# Substitutions in an antibody Fv against an EfeO-type cupredoxin-like protein

The target is an EfeO-type cupredoxin-like domain-containing protein from Actinomycetes, possibly a single domain of it.

Target sequence: MTISDFAFSVPESVPAGAEISVTNNDSIGHTVTADSGDAFDVNVAPGATVTFAAPEKPGTYAFHCKPHPNMTSSLVVK

Starting Fv, with heavy chain (HC) and light chain (LC) each numbered sequentially: VH: EVKLLESGGGLVKPGGSLKLSCTASGIILSEKLISWVRQIPEKRLEWVASINKHETTFYPDSVAGRFTISRDNVRNILYLQMSSLRSEDTALYYCARLLYPSYWGQGTLVTVSS VL: DIVMTQAAFSNPVTLGTSASISCRSTKSLLASNGKIILYWYLQKPGQSPQLLIYQGSGQSSGVPNRFSSSGSGTDFTLRISRVEAEDVGVYYCAQILELPITFGGGTKLEIK

Folding the sequences together gives this model.
């Protein structure tokens, strides 16, 4: 997963429980925050790369950036 | 060579509406974060809108609900629809990519006056 | 909102000497990766702004090495070594760490 120009670029799908790498190419900090529940909430500093575990339950997980709530995407877990 | 050219500025009364255009060449607007920035006469720069490749839009509180940024991907044109204009909106309006690599147009003047 | 503050004028400088332009933010611009998320723009007379420095230290394409930026988390300096006549204009600092994006008021560089 990458973040550039206030946009998420997400793999088509990920395996349940897979380690997901997030690289933030922007000069602004972003988060990868699940819209509902506490499935994931990751802070990605400018230029940083961080990892988090995909949810263990298959499904489609809508997510957003907390400081930029219109910045949205979905994670498909299979 | 990247070129950005703004148009559509002019004189408008308070409460009025105006639509600005920015034509682009040498850059594909649908692949980049592109912004409108205004320059208040004499000094200040103020960010007023951005749009990303997914057409997600971003605004400061000063213009939220009054200004709408949009993009025509086929023609490679950026727009700023302005409504409920106030005298404080008087400025030179630039079409710009703020992030590196950065590009700015020459600006189009909007004057809001009774 | 992060407020960016600059003095409106620098002292006039002699060609070939160094100049410094100061900028201050109300919140730290230091990211966890150690980079200062600060941008510097130059607006030459009659021209649109142009990017000089991005992410605290990166030079925009075509910008001479005599432009450099330094600072702590809230206090920043743009240094111009060997000032040339073409460096005349207004220098803006900006933060792109948080929305809204905010600019300093600009500092005018003048030649003696």

Every structure here, and every gain, loss or tie, is computed rather than measured.

## Trial 1: LC S57->N

LC S57->N, in CDR-L2, leaves predicted binding about the same. Neither serine nor asparagine makes a lasting contact with the target. Elsewhere, LC N33 meets target A45 and the LC L97 backbone hydrogen-bonds to target H68, without a net benefit. The starting sequence remains the working design.

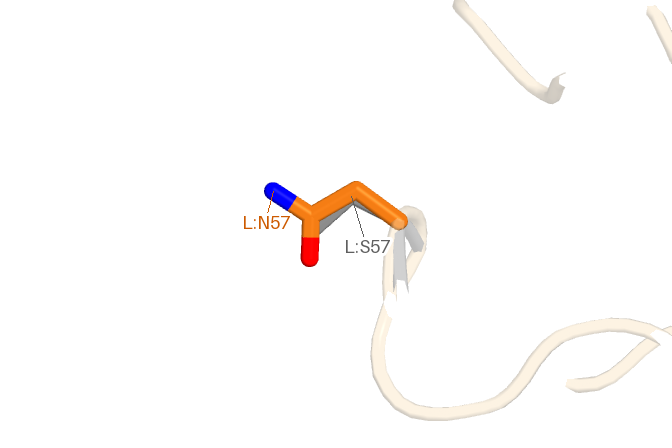
LC S57->N, with the old binder laid onto the new pose, the old side chain gray and the new one orange; target residues, blue in the close-ups, are too distant to be drawn. In every panel, a dashed line is a polar contact in that particular model; the text follows the consensus of the predictions, so the two can differ.

## Trial 2: HC S102->D

HC S102->D comes out level in the prediction. This CDR-H3 position does not engage the target with either side chain, so the new negative charge has no partner there. LC N33 reaches target A45 while HC L99 leaves target D5. Serine stays.

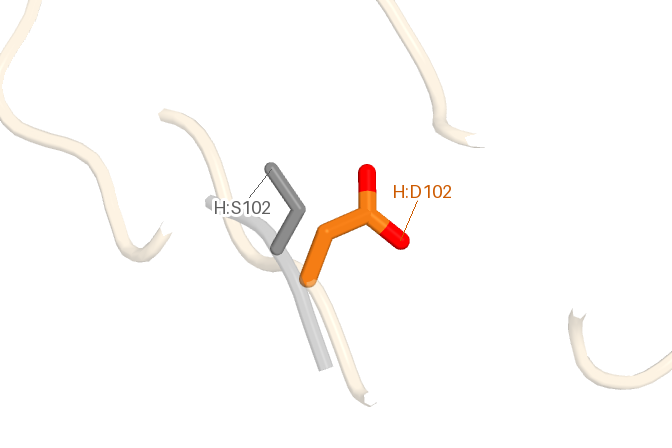
HC S102->D, with no target residue near enough to be drawn.

## Trial 3: HC N52->S

With HC N52->S, the Fv is predicted to bind worse. The asparagine, in CDR-H2, hydrogen-bonds to the backbone of target F6, whereas the serine variant cannot be placed reliably on the target. Serine is also polar, but probably too short to make the same bond. The substitution is dropped.

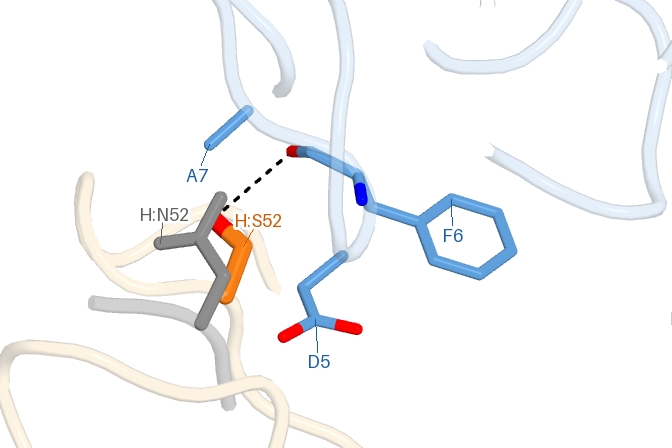
HC N52->S beside target D5, F6 and A7.

## Trial 4: LC L97->Q

LC L97->Q is predicted to strengthen binding. In CDR-L3, leucine only grazes target I28, while glutamine hydrogen-bonds through its backbone to target H68. HC K32 also gains contact with target D5, LC S32 bonds to target N43, and LC N33 meets target A45. In exchange, HC L99 leaves target D5 and LC I37 leaves target S27.

A backbone bond does not require glutamine, and leucine makes this one in trial 1 without benefit, so the gain may reflect a broader settling of the loops. LC Q97 enters the working design.

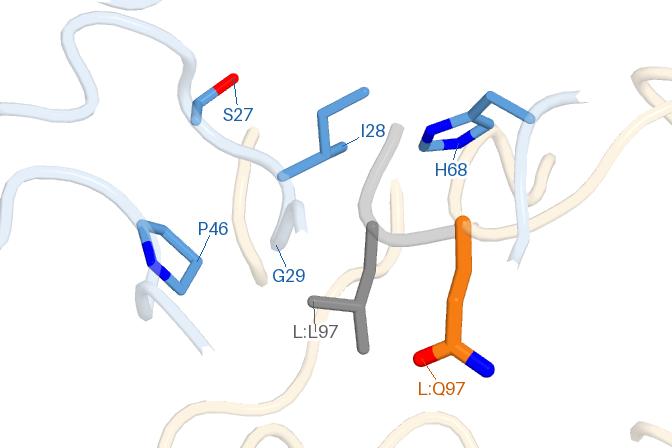
LC L97->Q among target S27, I28, G29, P46 and H68.

## Trial 5: HC F58->L

HC F58->L comes out behind in the prediction. The CDR-H2 phenylalanine lies against target F6 and N70, and leucine retains only F6. A broad ring seems to span this surface better than a smaller, branched side chain. Contacts also shuffle elsewhere: HC N52 gains a bond to the target D5 backbone, while the recent contacts of HC K32, LC S32 and LC N33 disappear. Phenylalanine is retained.

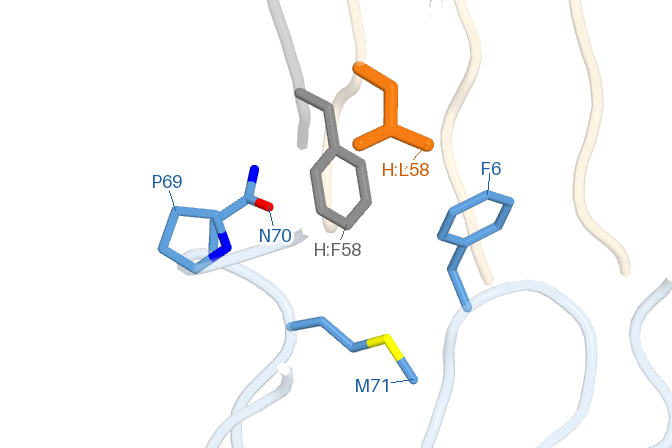
HC F58->L beside target F6, P69, N70 and M71.

## Trial 6: HC N52->K

The HC N52->K variant is predicted to bind far worse. In the working design, asparagine bonds to the target F6 backbone and rests against target A7. With lysine, no dependable binding pose emerges. Lysine can donate hydrogen bonds, but its length and charge probably suit this close approach poorly. It is discarded.

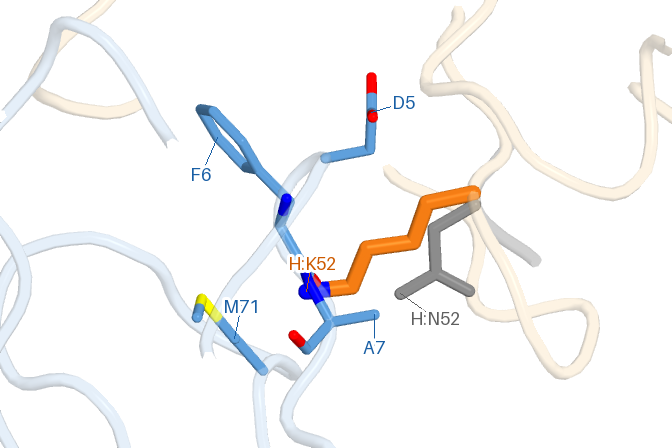
HC N52->K, with the variant laid onto the earlier design's pose, beside target D5, F6, A7 and M71.

## Trial 7: HC F58->A

HC F58->A is predicted to weaken binding sharply. It removes the ring that covers target F6 and N70, and the placement of the Fv becomes uncertain. The series from phenylalanine through leucine to alanine suggests that the penalty grows as hydrophobic surface is removed. The working design is unchanged.

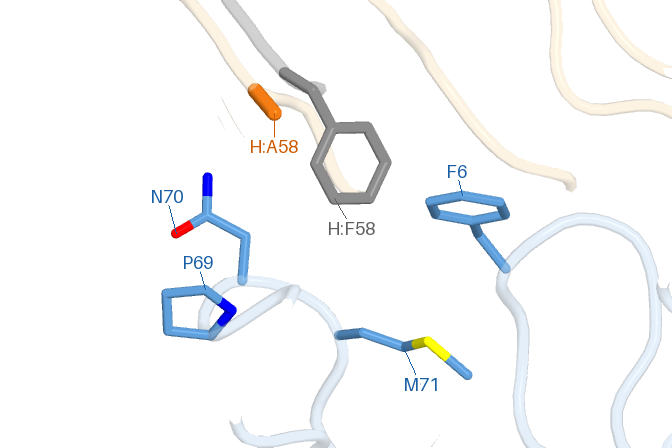
HC F58->A near target F6, P69, N70 and M71.

## Trial 8: HC L33->R

HC L33->R comes out far behind in the prediction. This CDR-H1 leucine lies against target D5 and F6, and its backbone hydrogen-bonds to D5. The arginine variant yields no trustworthy pose. A nearby aspartate might seem to invite a positive charge, but HC R97 already pairs with target D5, and the aromatic F6 probably favors a nonpolar neighbor. Leucine stays.

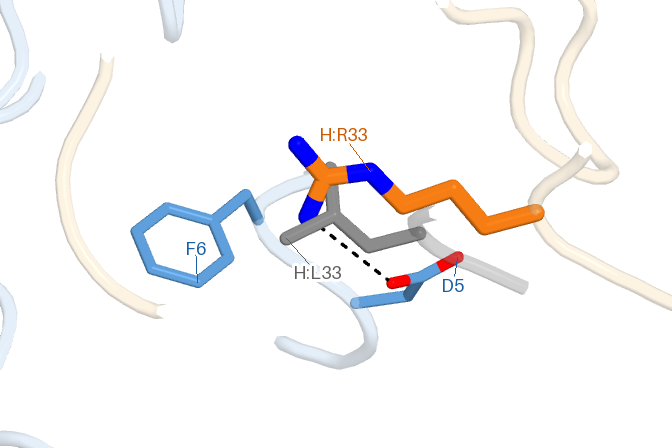
HC L33->R beside target D5 and F6.

## Trial 9: HC L33->F

Predicted binding is essentially unchanged by HC L33->F. Phenylalanine preserves both the backbone bond to target D5 and the packing against D5 and F6. The site appears to accept another hydrophobic side chain of moderate size, but the ring finds no new partner. The working design keeps leucine.

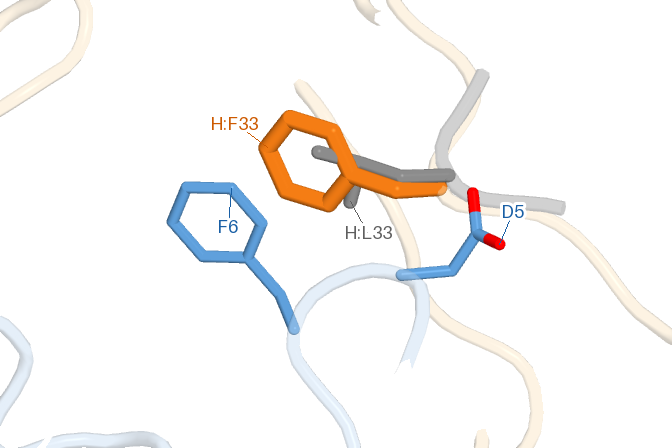
HC L33->F next to target D5 and F6.

## Trial 10: HC L99->G

HC L99->G is predicted to weaken binding. In the working design this CDR-H3 leucine touches target F6; glycine loses that contact, and the pose shifts. The salt bridge from HC R97 to target D5 breaks, HC K32 leaves D5, and LC S32 loses its bond to target N43. New contacts from HC N52, LC I37 and LC L99 do not compensate.

Glycine removes bulk and frees the backbone, so leucine may help hold the loop where the salt bridge can form. The substitution is not carried forward.

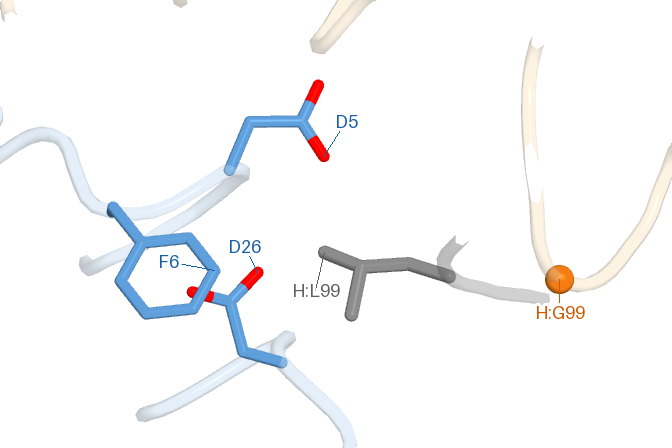
HC L99->G near target D5, F6 and D26.

## Trial 11: HC N52->L

With HC N52->L, the Fv is predicted to bind much worse. Leucine resembles asparagine in size, but its side chain cannot hydrogen-bond to the target F6 backbone, and the complex is no longer modelled with confidence. Together with serine and lysine, this suggests that the position needs both polarity and the proper reach. Asparagine remains.

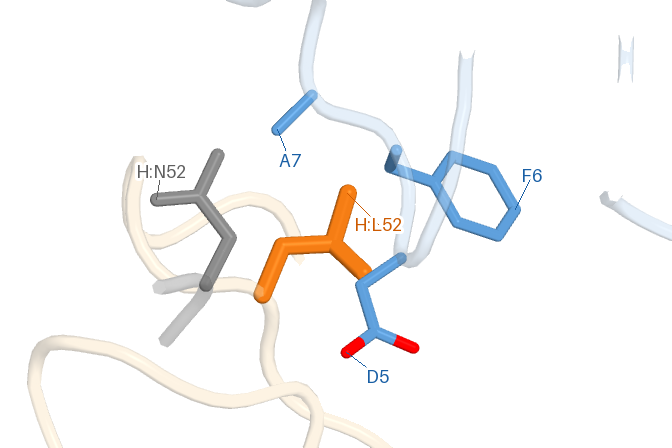
HC N52->L beside target D5, F6 and A7.

## Trial 12: HC L33->W

HC L33->W comes out behind in the prediction. Tryptophan keeps the backbone bond to target D5 and the packing on D5 and F6. HC N52 even gains packing on target F6, and LC Y39 bonds to the target S27 backbone. These contacts do not explain the loss. Since phenylalanine is tolerated, the larger indole may crowd the site. It is not adopted.

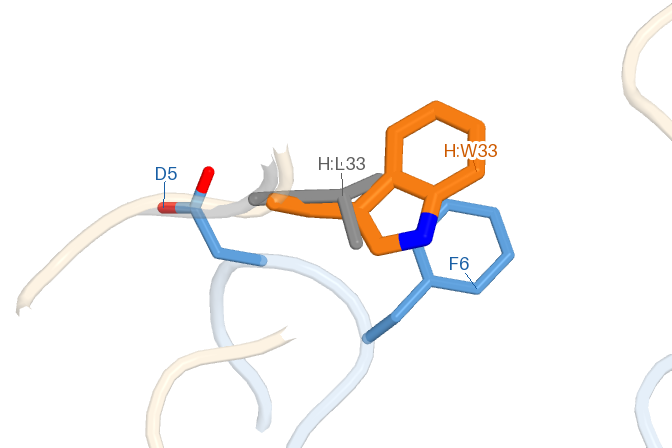
HC L33->W against target D5 and F6.

## Trial 13: LC A31->E

The LC A31->E variant is predicted to bind better. Both side chains at this CDR-L1 position rest on target P46, and glutamate forms no salt bridge. The contacts change elsewhere: LC E98 now lies against target P67, LC L99 forms a backbone-to-backbone hydrogen bond with P67, and LC S32 gives up its bond to target N43.

The benefit may therefore be indirect, through better seating of CDR-L3. LC E31 joins LC Q97 in the working design.

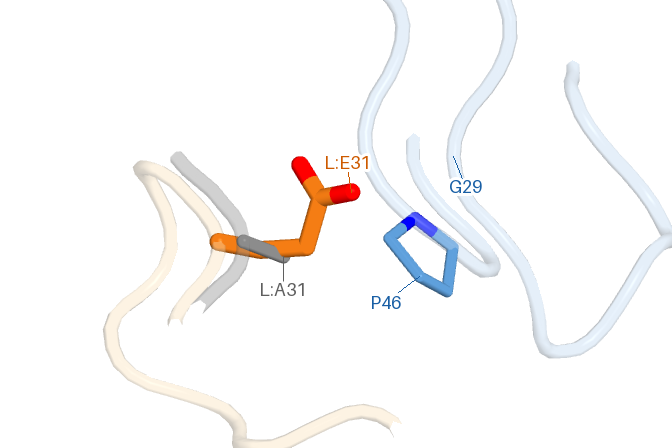
LC A31->E near target G29 and P46.

## Trial 14: LC E98->T

LC E98->T is predicted to weaken binding greatly. The CDR-L3 glutamate packs against target P67, whereas threonine only brushes P67 and H68. The losses spread: HC F58 leaves target M71, LC E31 leaves target P46, and the LC I96 backbone loses its bond to target H68.

Glutamate's methylene groups can lie along a proline ring. The shorter, beta-branched threonine may lack that reach and also disturb the loop's shape. Glutamate is kept.

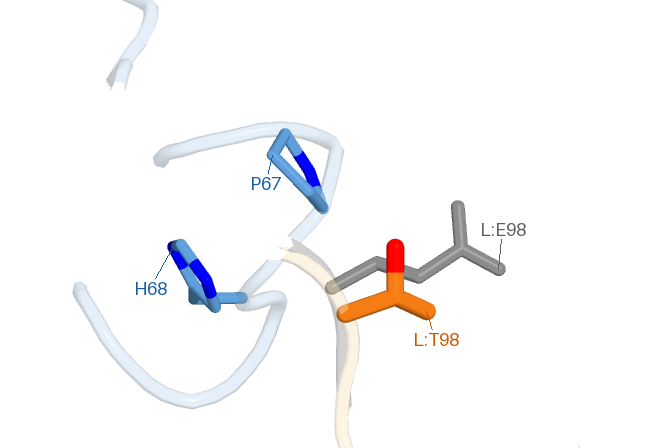
LC E98->T beside target P67 and H68.

## Trial 15: LC N33->D

LC N33->D makes no appreciable difference to predicted binding. Asparagine and aspartate have nearly the same shape, and both touch target A45 from CDR-L1. This contact seems indifferent to the added charge. The working design retains asparagine.

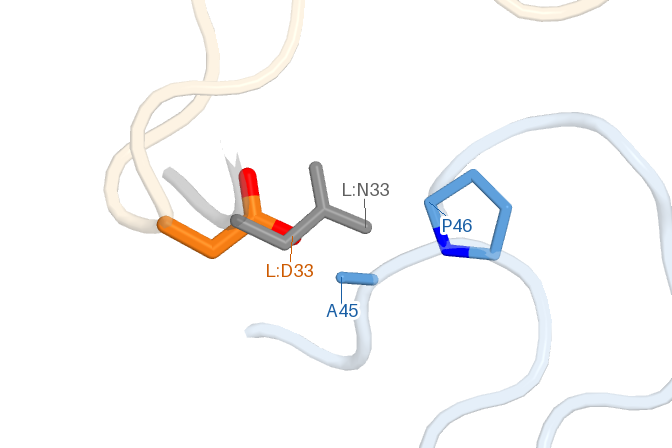
LC N33->D near target A45 and P46.

## Trial 16: HC K53->Q

With HC K53->Q, the design comes out behind in the prediction. The CDR-H2 lysine runs along target A7 and hydrogen-bonds to target S9, both in a strand. Glutamine keeps the A7 contact but loses the bond, plausibly because it is shorter. The returning bond between LC S32 and target N43 does not offset this. Lysine stays.

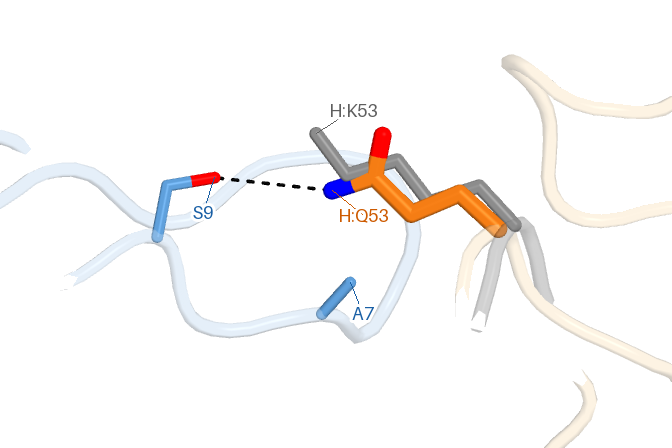
HC K53->Q alongside target A7 and S9.

## Trial 17: HC T56->Q

HC T56->Q is predicted to strengthen binding. Threonine at this CDR-H2 position rests against target N70. Glutamine instead hydrogen-bonds to both the backbone and the side chain of target T72, in a strand. Its greater length and an amide that can donate and accept hydrogen bonds probably account for the gain, as no other contacts change. HC Q56 enters the working design.

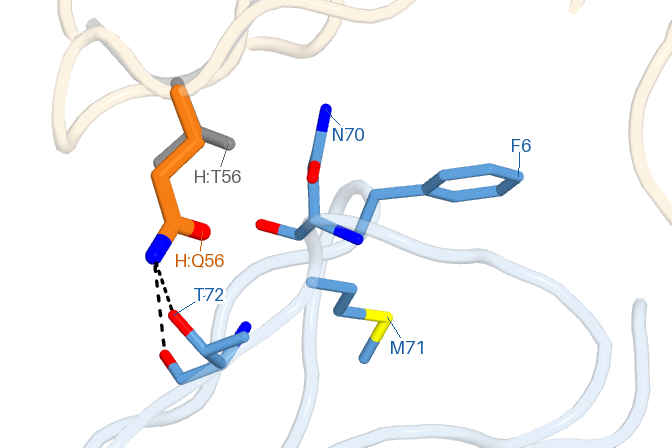
HC T56->Q among target F6, N70, M71 and T72.

## Trial 18: LC N33->D

LC N33->D, now in the presence of HC Q56, again comes out level in the prediction. Aspartate keeps asparagine's contact with target A45, and LC S32 comes to rest against target N43 without an evident benefit. Asparagine is retained.

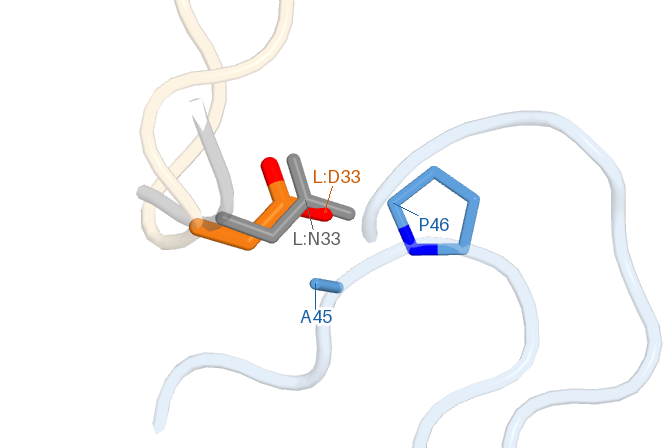
LC N33->D beside target A45 and P46.

## The resulting design

The best design overall carries LC L97->Q/A31->E and HC T56->Q. It is predicted to bind far better than the starting Fv, and its interface is modelled with confidence.

Final sequence: VH: EVKLLESGGGLVKPGGSLKLSCTASGIILSEKLISWVRQIPEKRLEWVASINKHEQTFYPDSVAGRFTISRDNVRNILYLQMSSLRSEDTALYYCARLLYPSYWGQGTLVTVSS VL: DIVMTQAAFSNPVTLGTSASISCRSTKSLLESNGKIILYWYLQKPGQSPQLLIYQGSGQSSGVPNRFSSSGSGTDFTLRISRVEAEDVGVYYCAQIQELPITFGGGTKLEIK

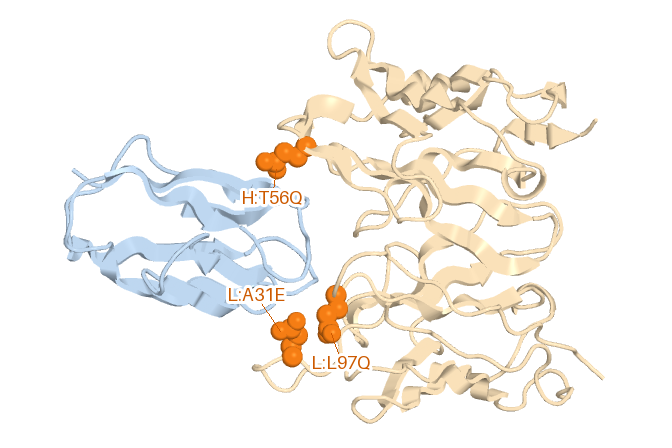
The whole final complex, with the target pale blue, the binder pale orange and the side chains that differ from the start as orange spheres.

## What this target wants from a binder

The predictions favor a heavy chain that combines hydrophobic cover around target F6 with precisely placed polar groups. HC 33 suits leucine or phenylalanine, HC 58 prefers phenylalanine to smaller side chains, and HC L99 appears to support the salt bridge between HC R97 and target D5. In CDR-H2, the preferred polar residues are HC N52 for the target F6 backbone, HC K53 for target S9 and HC Q56 for target T72.

On the light chain, the predictions favor CDR-L3 seated against target P67 and H68, with backbone hydrogen bonds from LC I96, Q97 and L99 and packing from the long side chain of LC E98. Glutamine at LC 97 and glutamate at LC 31, beside target P46, are both preferred, though their effects may be indirect. LC 33 accepts asparagine or aspartate, and the substitutions tried at LC 57 and HC 102, which stay clear of the target, make little difference.

The predictions argue against serine, lysine or leucine at HC 52, and against arginine or tryptophan at HC 33. They also disfavor shortening the side chains at HC 53, HC 58, HC 99 and LC 98, where reach or bulk appears to hold the interface together.